The target is a winged helix DNA-binding protein from Actinomycetes.

Target sequence: MAATLGELAGLLIGRASRLERAIGAALSGTPLGAPHWLVLTALHGRADGATMSDVAQLVSLPAATLTRSVDRLVDHALVHRTLDGADRRRVLVGLTDRGRTTYDEHRAAVETALAAELDALAGWEREALRGLLTRTP

Starting nanobody, numbered sequentially along the chain: QVQLVESGGGLVQSGDSLRLSCTASGRSIKDFWVGWYRQAPGKRRELVADIWSGGKIDYADSVKGRFTISRDNTKDTVYLQMNSLKPEDTAVYYCNADDAQTDERYWGKGTQVTVSS

The predicted pose of the binder on its target:
């Protein structure tokens, strides 16, 4: 029987679940989960902050989950919200110093765990996969 | 399933010290953020200090050098030693235990701290 789109979807969902669990396990001993880590990662790459719309594009989480995750990070002073000075109708989110320190302290452990989940793929296979996935917005 | 009970609040004079305690019951919170928030009248609740599940400690800038948070895991108790108290430290202080990984969040009922000049 030829591979169906349902079988492909199952493989992708299964792999995504494994990556999320690897992030969670790497953060064991902290109160942070995978959604919170993904938000920190997205904001770490954006020194000037981002709108919630920008974060939503970078982190494919359900909208309610994203909002709760950002709110939780704001409550613990890892993320802050500000108004854009140039456009006061826009709310920007960004890392605090505490948030950046937290990301830097745990980054190596999370990256190591993610690399272990992908260790069956050669470097060129990982790059090819990245290329294929970026063609599907 | 977790109950948090604060104690140690009160009325003191500027320059005095107080020690707040927060005891957890029900189940272990060793893997949680555990810490203290405060809310002054007309202001938003703000983080004062917390201890991460791995023992890392963070403080708000306004209390660094004056407040010390500590934890006794054998009693599931977190302490906030507040030295050199100022009138601007007047607030209701709330204990919080939070594990975003499991989406569990608990608050105590709060204890009033009032610092007169």
């Amino acid at each position: 029987m030829a591979a169906t789109l349902g079988e492909l979807a199952g493989l992708l969902i299964g792999r995504a679940s494994r990556l999320e669990r690897a992030i969670g396990a790497a953060l064991s001993g902290t109160p942070l989960g995978a959604p919170h880590w993904l938000v920190l990662t997205a904001l770490h790459g954006r020194a000037d902050g981002a709108t919630m719309s920008d974060v939503a594009q970078l982190v494919s989480l359900p909208a309610a989950t994203l909002t709760r995750s950002v709110d939780r990070l704001v409550d613990h002073a890892l993320v802050h919200r500000t108004l854009d000075g140039a456009d006061r109708r826009r709310v920007l989110v960004g890392l605090t110093d505490r948030g950046r320190t937290t990301y830097d302290e745990h980054r190596a452990a999370v990256e190591t765990a993610l690399a272990a989940e992908l260790d069956a793929l050669a470097g060129w296979e990982r790059e090819a996969l990245r290329g294929l996935l970026t063609r599907t917005p | 399933q977790v109950q948090l009970v604060e104690s140690g609040g009160g009325l003191v004079q500027s320059g005095d010290s107080l020690r707040l305690s927060c005891t957890a019951s029900g189940r272990s919170i060793k893997d949680f953020w555990v810490g203290w928030y405060r809310q002054a009248p007309g202001k938003r609740r703000e983080l004062v200090a917390d201890i991460w599940s791995g023992g890392k400690i963070d403080y708000a800038d306004s209390v660094k050098g004056r407040f010390t948070i500590s934890r006794d895991n054998t009693k599931d108790t977190v302490y906030l030693q507040m030295n050199s108290l100022k009138p601007e430290d007047t607030a209701v202080y709330y204990c919080n235990a939070d594990d975003a990984q499991t989406d569990e969040r608990y608050w105590g009922k709060g204890t009033q701290v009032t610092v007169s000049s």

All structures and changes in binding described here are computed predictions, unconfirmed by measurement.

The first variant, D50E, D58Q and D98Q, is predicted to impair binding greatly. In the starting binder, D50 and D58 of CDR2 form salt bridges with target R98, while D98 of CDR3 pairs with target R72 and hydrogen-bonds to H76. The variant lengthens all three side chains and removes two charges, but it yields no reliable pose to show which change matters.

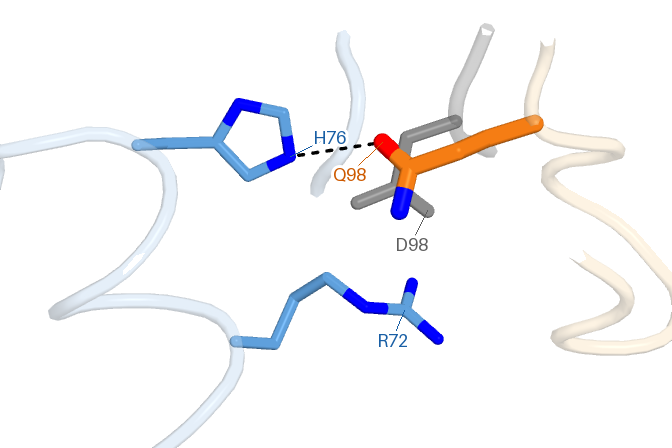
D98Q beside target R72 and H76, with the old side chain gray, the new one orange and target residues blue. Only one of the repeated predictions is pictured each time, with dashes for its possible hydrogen bonds; the text follows the consensus of the predictions, so the two can differ.

With S53A, D98E and D99A in place, the binder is expected to bind worse than the starting design. E98 keeps the links to target R72 and H76, and A99 gives up only a faint contact. A53 trades a hydrogen bond to target G29 for one between backbones. Nearby, binder G54 loses its bond to G29 and binder K56 approaches the like-charged target R98, either of which may contribute.

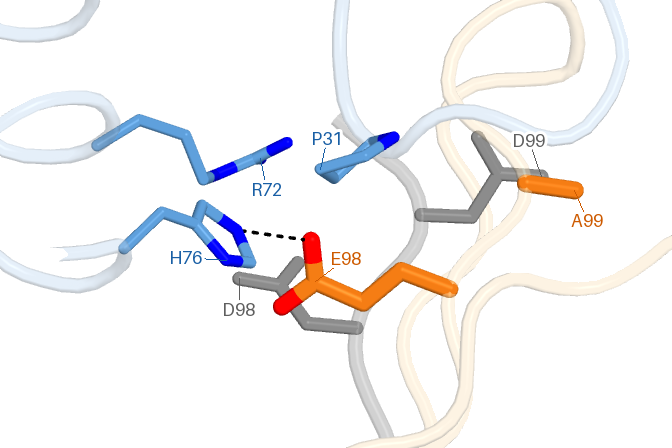
D98E and D99A with target P31, R72 and H76.

Versus the starting design, the F32W and Q101K variant is predicted to be the stronger binder. Q101 in CDR3 hydrogen-bonds to the backbone of target G24 and L32. K101 instead bonds to the backbone of T30 and P31 and lies against P31 and L32. Lysine's long hydrocarbon stem and polar tip may suit this loop, whereas W32 in CDR1 only grazes P31. Both changes carry forward.

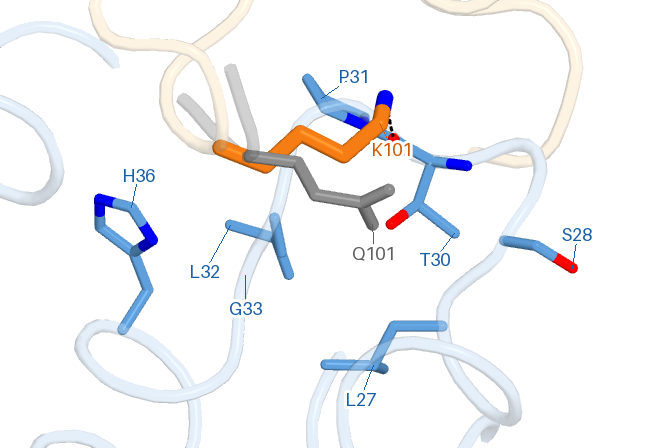
Q101K with target L27, S28, the T30 to G33 loop and H36.

On making A100E and K101N, predicted binding suffers badly. Binder A100 bonds to the backbone of target P31 and touches H36 and R72, but E100 keeps only packing against P31. N101 holds no steady contact, and the pose shifts. Asparagine may be too short to replace lysine, and glutamate may be ill suited to a largely nonpolar spot.

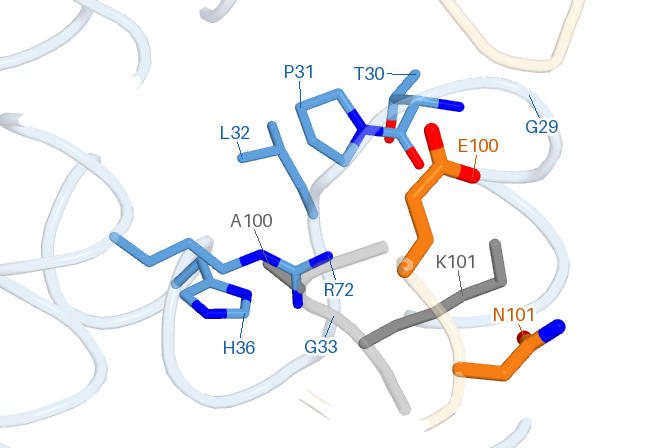
A100E and K101N with the target's G29 to G33 loop, H36 and R72.

The pair W33A and A100L is predicted to improve on the best design so far. Binder W33 in CDR1 covers target P31, L32, H76 and L78, while A33 touches only P31. L100 keeps alanine's contacts and adds packing on P31, L32 and H76, and binder K101 gains bonds to the backbone of target L27 and L32. Trimming one side chain may make room for the other, and both changes are kept.

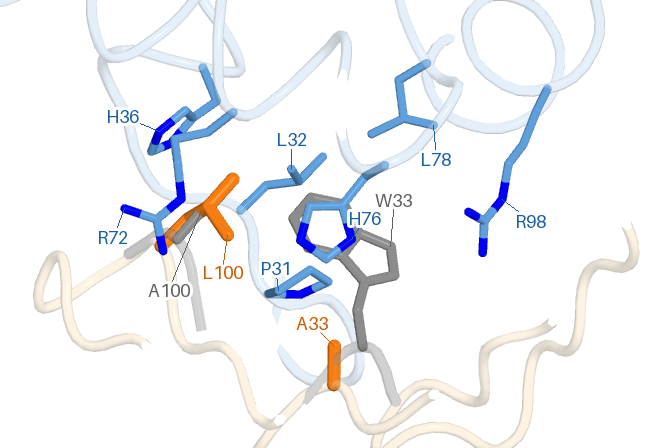
A100L and W33A with target P31, L32, H36, R72, H76, L78 and R98.

With G54S and D58N in CDR2, the modelled binder binds better than the best design so far. S54 retains glycine's backbone bond to target G29 and adds another hydrogen bond and packing there, while binder S53 gains a backbone bond to G29. N58 still rests against target R98 without the salt bridge. A closer fit around G29 plausibly explains the gain, and both changes stay.

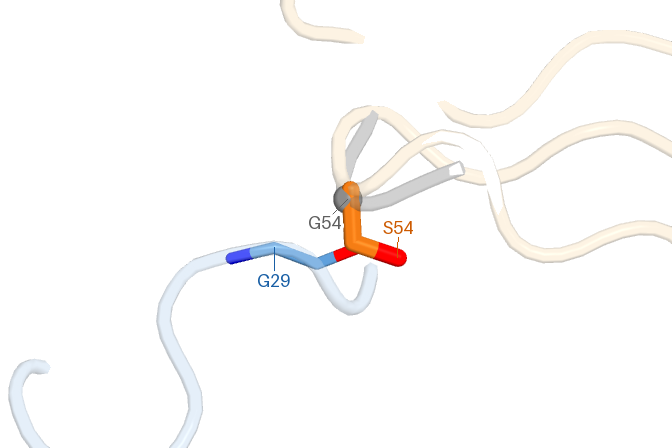
G54S beside target G29.

Versus the best design so far, the D98K and D99Y variant is predicted to be a far weaker binder. Binder D99 hardly meets the target, but D98 pairs with target R72 and bonds to H76. No dependable pose emerges, so repulsion between the lysine and R72 is only an inference, and the bulky tyrosine may also interfere.

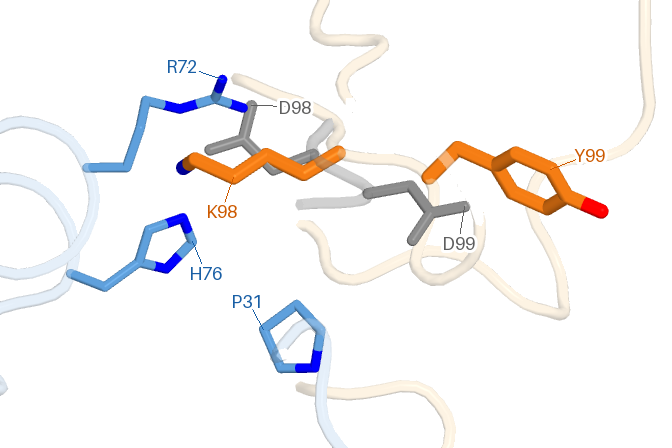
D98K and D99Y laid onto the earlier design's pose, with target P31, R72 and H76.

In the case of D50E and R105H, computed binding suffers. Binder E50 bonds to target H76 and abandons the salt bridge that D50 makes with R98. In CDR3, R105 lies against target R72 and pairs with D75, whereas H105 merely brushes R72. Two salt bridges disappear with little in return, which may outweigh the relief of separating two arginines.

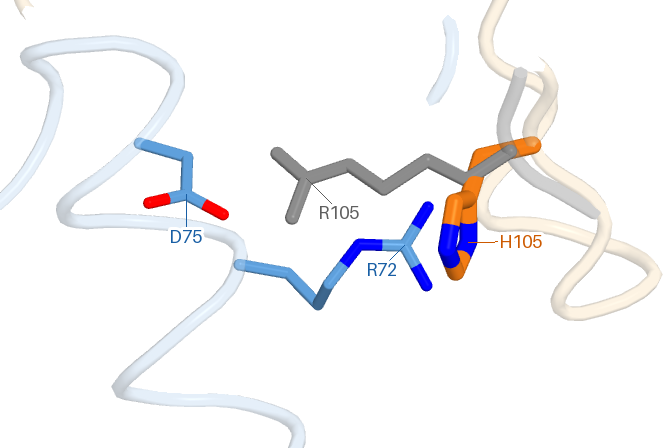
R105H with target R72 and D75.

The combination W32F, D98S and R105F is predicted to improve binding over the best design so far. Binder position 32 makes no steady contact with either ring. S98 keeps the hydrogen bond to target H76 but gives up the salt bridge with R72, as does binder D103. F105 lies against target R72 and D75, so a neutral ring may supply packing without arginine's repulsion from R72. All three changes carry forward.

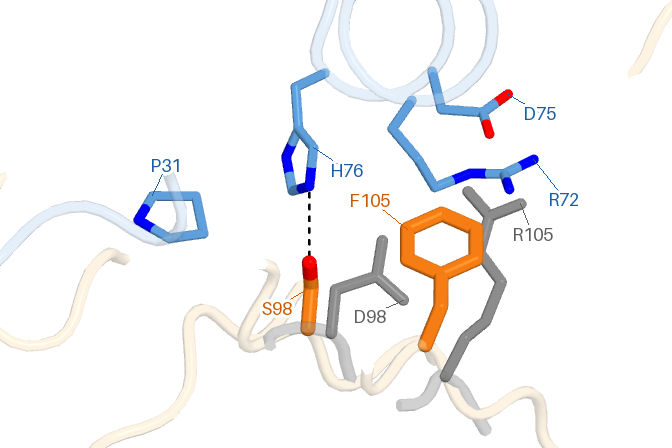
R105F and D98S with target P31, R72, D75 and H76.

With K101R and D103R in place, the binder is expected to bind far worse. Binder K101 nestles against target G24, L27 and L32 and bonds to the backbone of L27, T30 and L32, while D103 pairs with target R68. The variant has no trustworthy pose. Arginine's broad head may not fit where lysine does, and R103 would face a like charge.

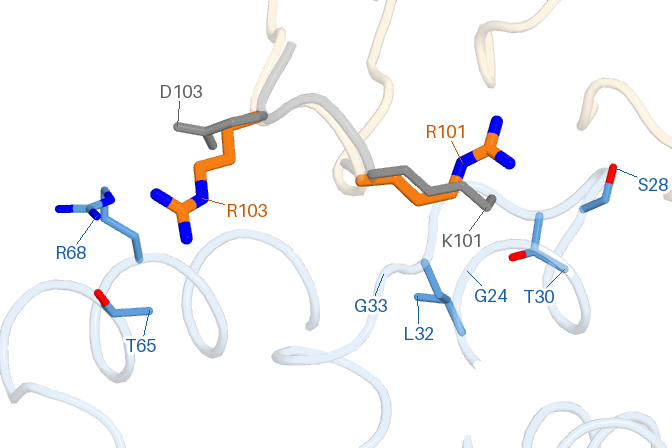
K101R and D103R with target G24, S28, T30, L32, G33, T65 and R68.

Versus the best design so far, the W52D and K56L variant is predicted to be much the weaker binder. In CDR2, W52 spans target T30, P31, L78, R98 and T102, and K56 forms a salt bridge with target E105. The variant cannot be placed reliably, but a small aspartate is unlikely to cover that surface, and leucine cannot pair with a charge.

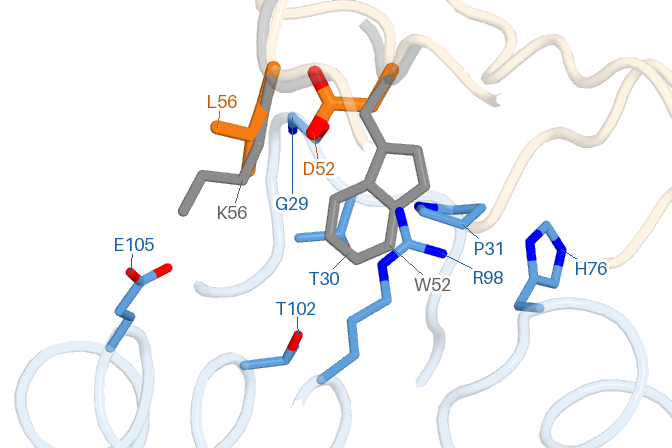
W52D and K56L laid onto the earlier design's pose, with target G29, T30, P31, H76, R98, T102 and E105.

As for A33V, N58G and F105W, predicted binding suffers. V33 still touches target P31, G58 nearly loses target R98, and W105 adds H76 to its contacts with R72 and D75. Meanwhile, the binder's framework Y37 stops packing on target D75, and L100 on target L32. The larger side chains may displace their neighbors, though the glycine could also be responsible.

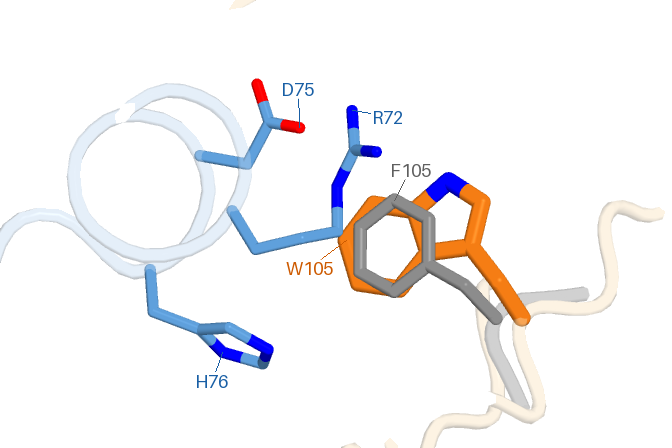
F105W with target R72, D75 and H76.

Combining A33L and W52Y is predicted to impair binding severely. Binder A33 and W52 both rest on target P31, and the variant settles into no convincing pose. Tyrosine may cover less surface than tryptophan, and leucine may crowd the space now shared with binder L100.

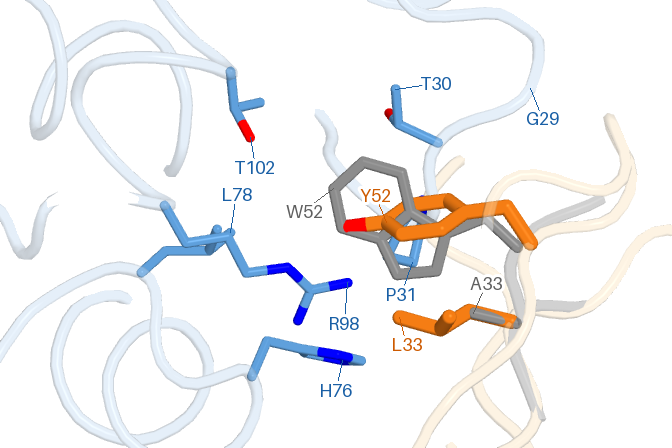
W52Y and A33L laid onto the earlier design's pose, with target G29, T30, P31, H76, L78, R98 and T102.

With S53E, S98G and L100G in place, the binder is expected to bind worse. E53 keeps one of serine's two hydrogen bonds to target G29, and G98 loses the bond to H76. G100 retains its backbone bond to target P31 but none of leucine's packing. Two glycines probably leave the site underfilled and CDR3 more flexible.

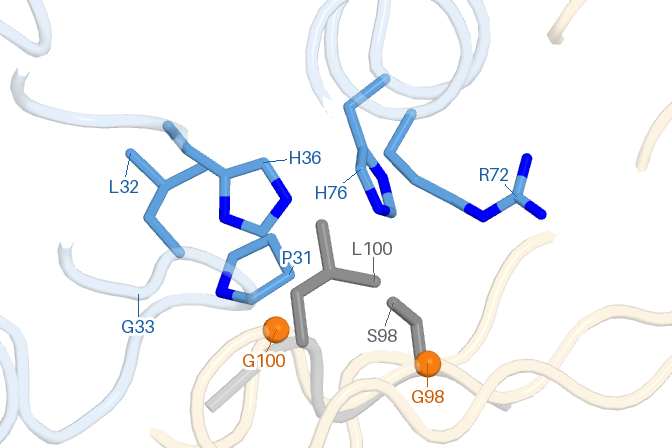
L100G and S98G with target P31, L32, G33, H36, R72 and H76.

Versus the best design so far, the A33E and N58D variant is predicted to be far weaker. Binder A33 sits on target P31 and N58 against target R98, and no credible pose remains after the changes. Aspartate at 58 pairs with R98 in earlier designs, so suspicion falls mainly on placing a charged glutamate against the nonpolar proline.

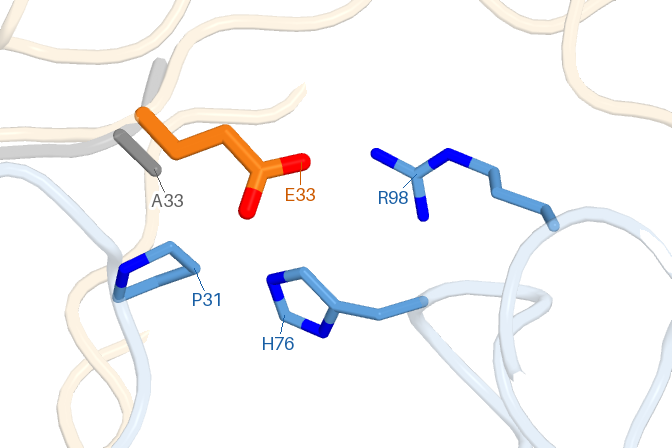
A33E with target P31, H76 and R98.

On making S98D and L100A, modelled binding suffers. Binder D98 and D103 both regain salt bridges with target R72. However, A100 packs only on target P31, losing L32, H36 and R72, and binder K101 lets go of target G24 and L27. The restored charge pairs apparently do not make up for the lost packing.

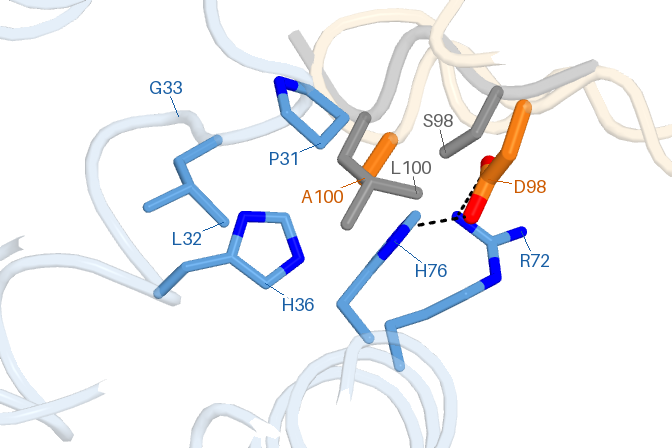
L100A and S98D with target P31, L32, G33, H36, R72 and H76.

The pair S54T and F105P is predicted to impair binding greatly. T54 still touches target G29 but loses both of serine's hydrogen bonds, perhaps because its extra methyl group gets in the way. P105 loses the packing on target D75 and scarcely reaches R72, and proline may also distort CDR3.

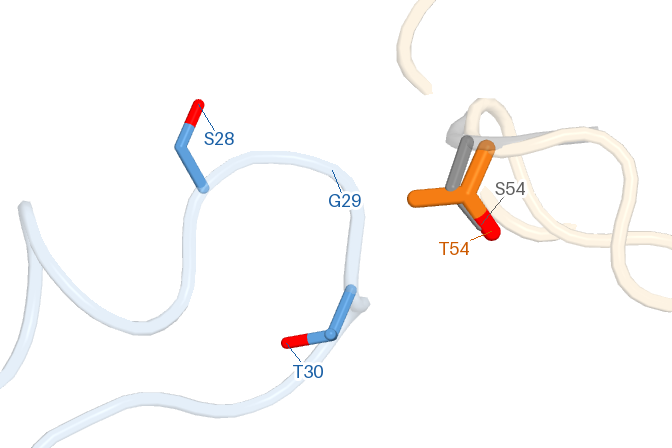
S54T with target S28, G29 and T30.

The best design overall is the one reached with W32F, D98S and R105F. It differs from the start by W33A, G54S, D58N, D98S, A100L, Q101K and R105F, and it is predicted to bind far better, with a confidently modelled interface.

Final sequence: QVQLVESGGGLVQSGDSLRLSCTASGRSIKDFAVGWYRQAPGKRRELVADIWSSGKINYADSVKGRFTISRDNTKDTVYLQMNSLKPEDTAVYYCNASDLKTDEFYWGKGTQVTVSS

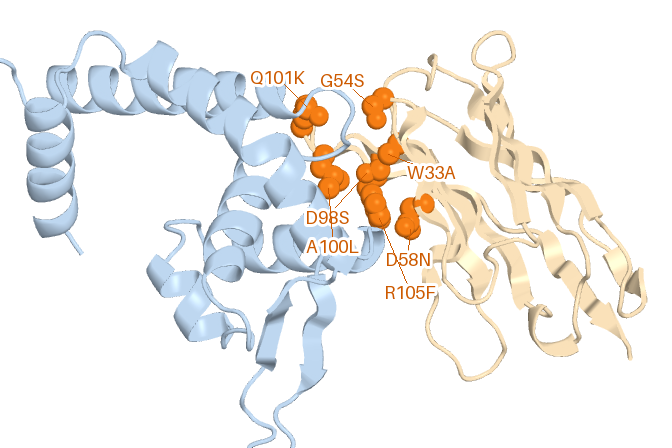
The final complex, with the target pale blue, the binder pale orange and side chains that differ from the start as orange spheres.

The predictions favor a binder that closely surrounds the target's G29 to L32 loop. They point to tryptophan at binder position 52 and leucine at 100 for packing, with a small alanine at 33 alongside. Serines at 53 and 54 and lysine at 101 supply hydrogen bonds to the loop's backbone. Along the target helix bearing R72, D75 and H76, they favor phenylalanine at 105, a small hydrogen-bonding residue at 98 and the framework's Y37. Binder D50, K56 and D103 pair with target R98, E105 and R68, respectively, while neutral asparagine suffices at 58.

The predictions discourage shrinking binder positions 52, 100 or 105, replacing K101, putting bulk or charge at 33 beside L100, and pointing positive side chains at target R68 or R72. Every variant combines changes, so these preferences remain inferences, but together they suggest that close packing and backbone hydrogen bonds matter more here than keeping every salt bridge.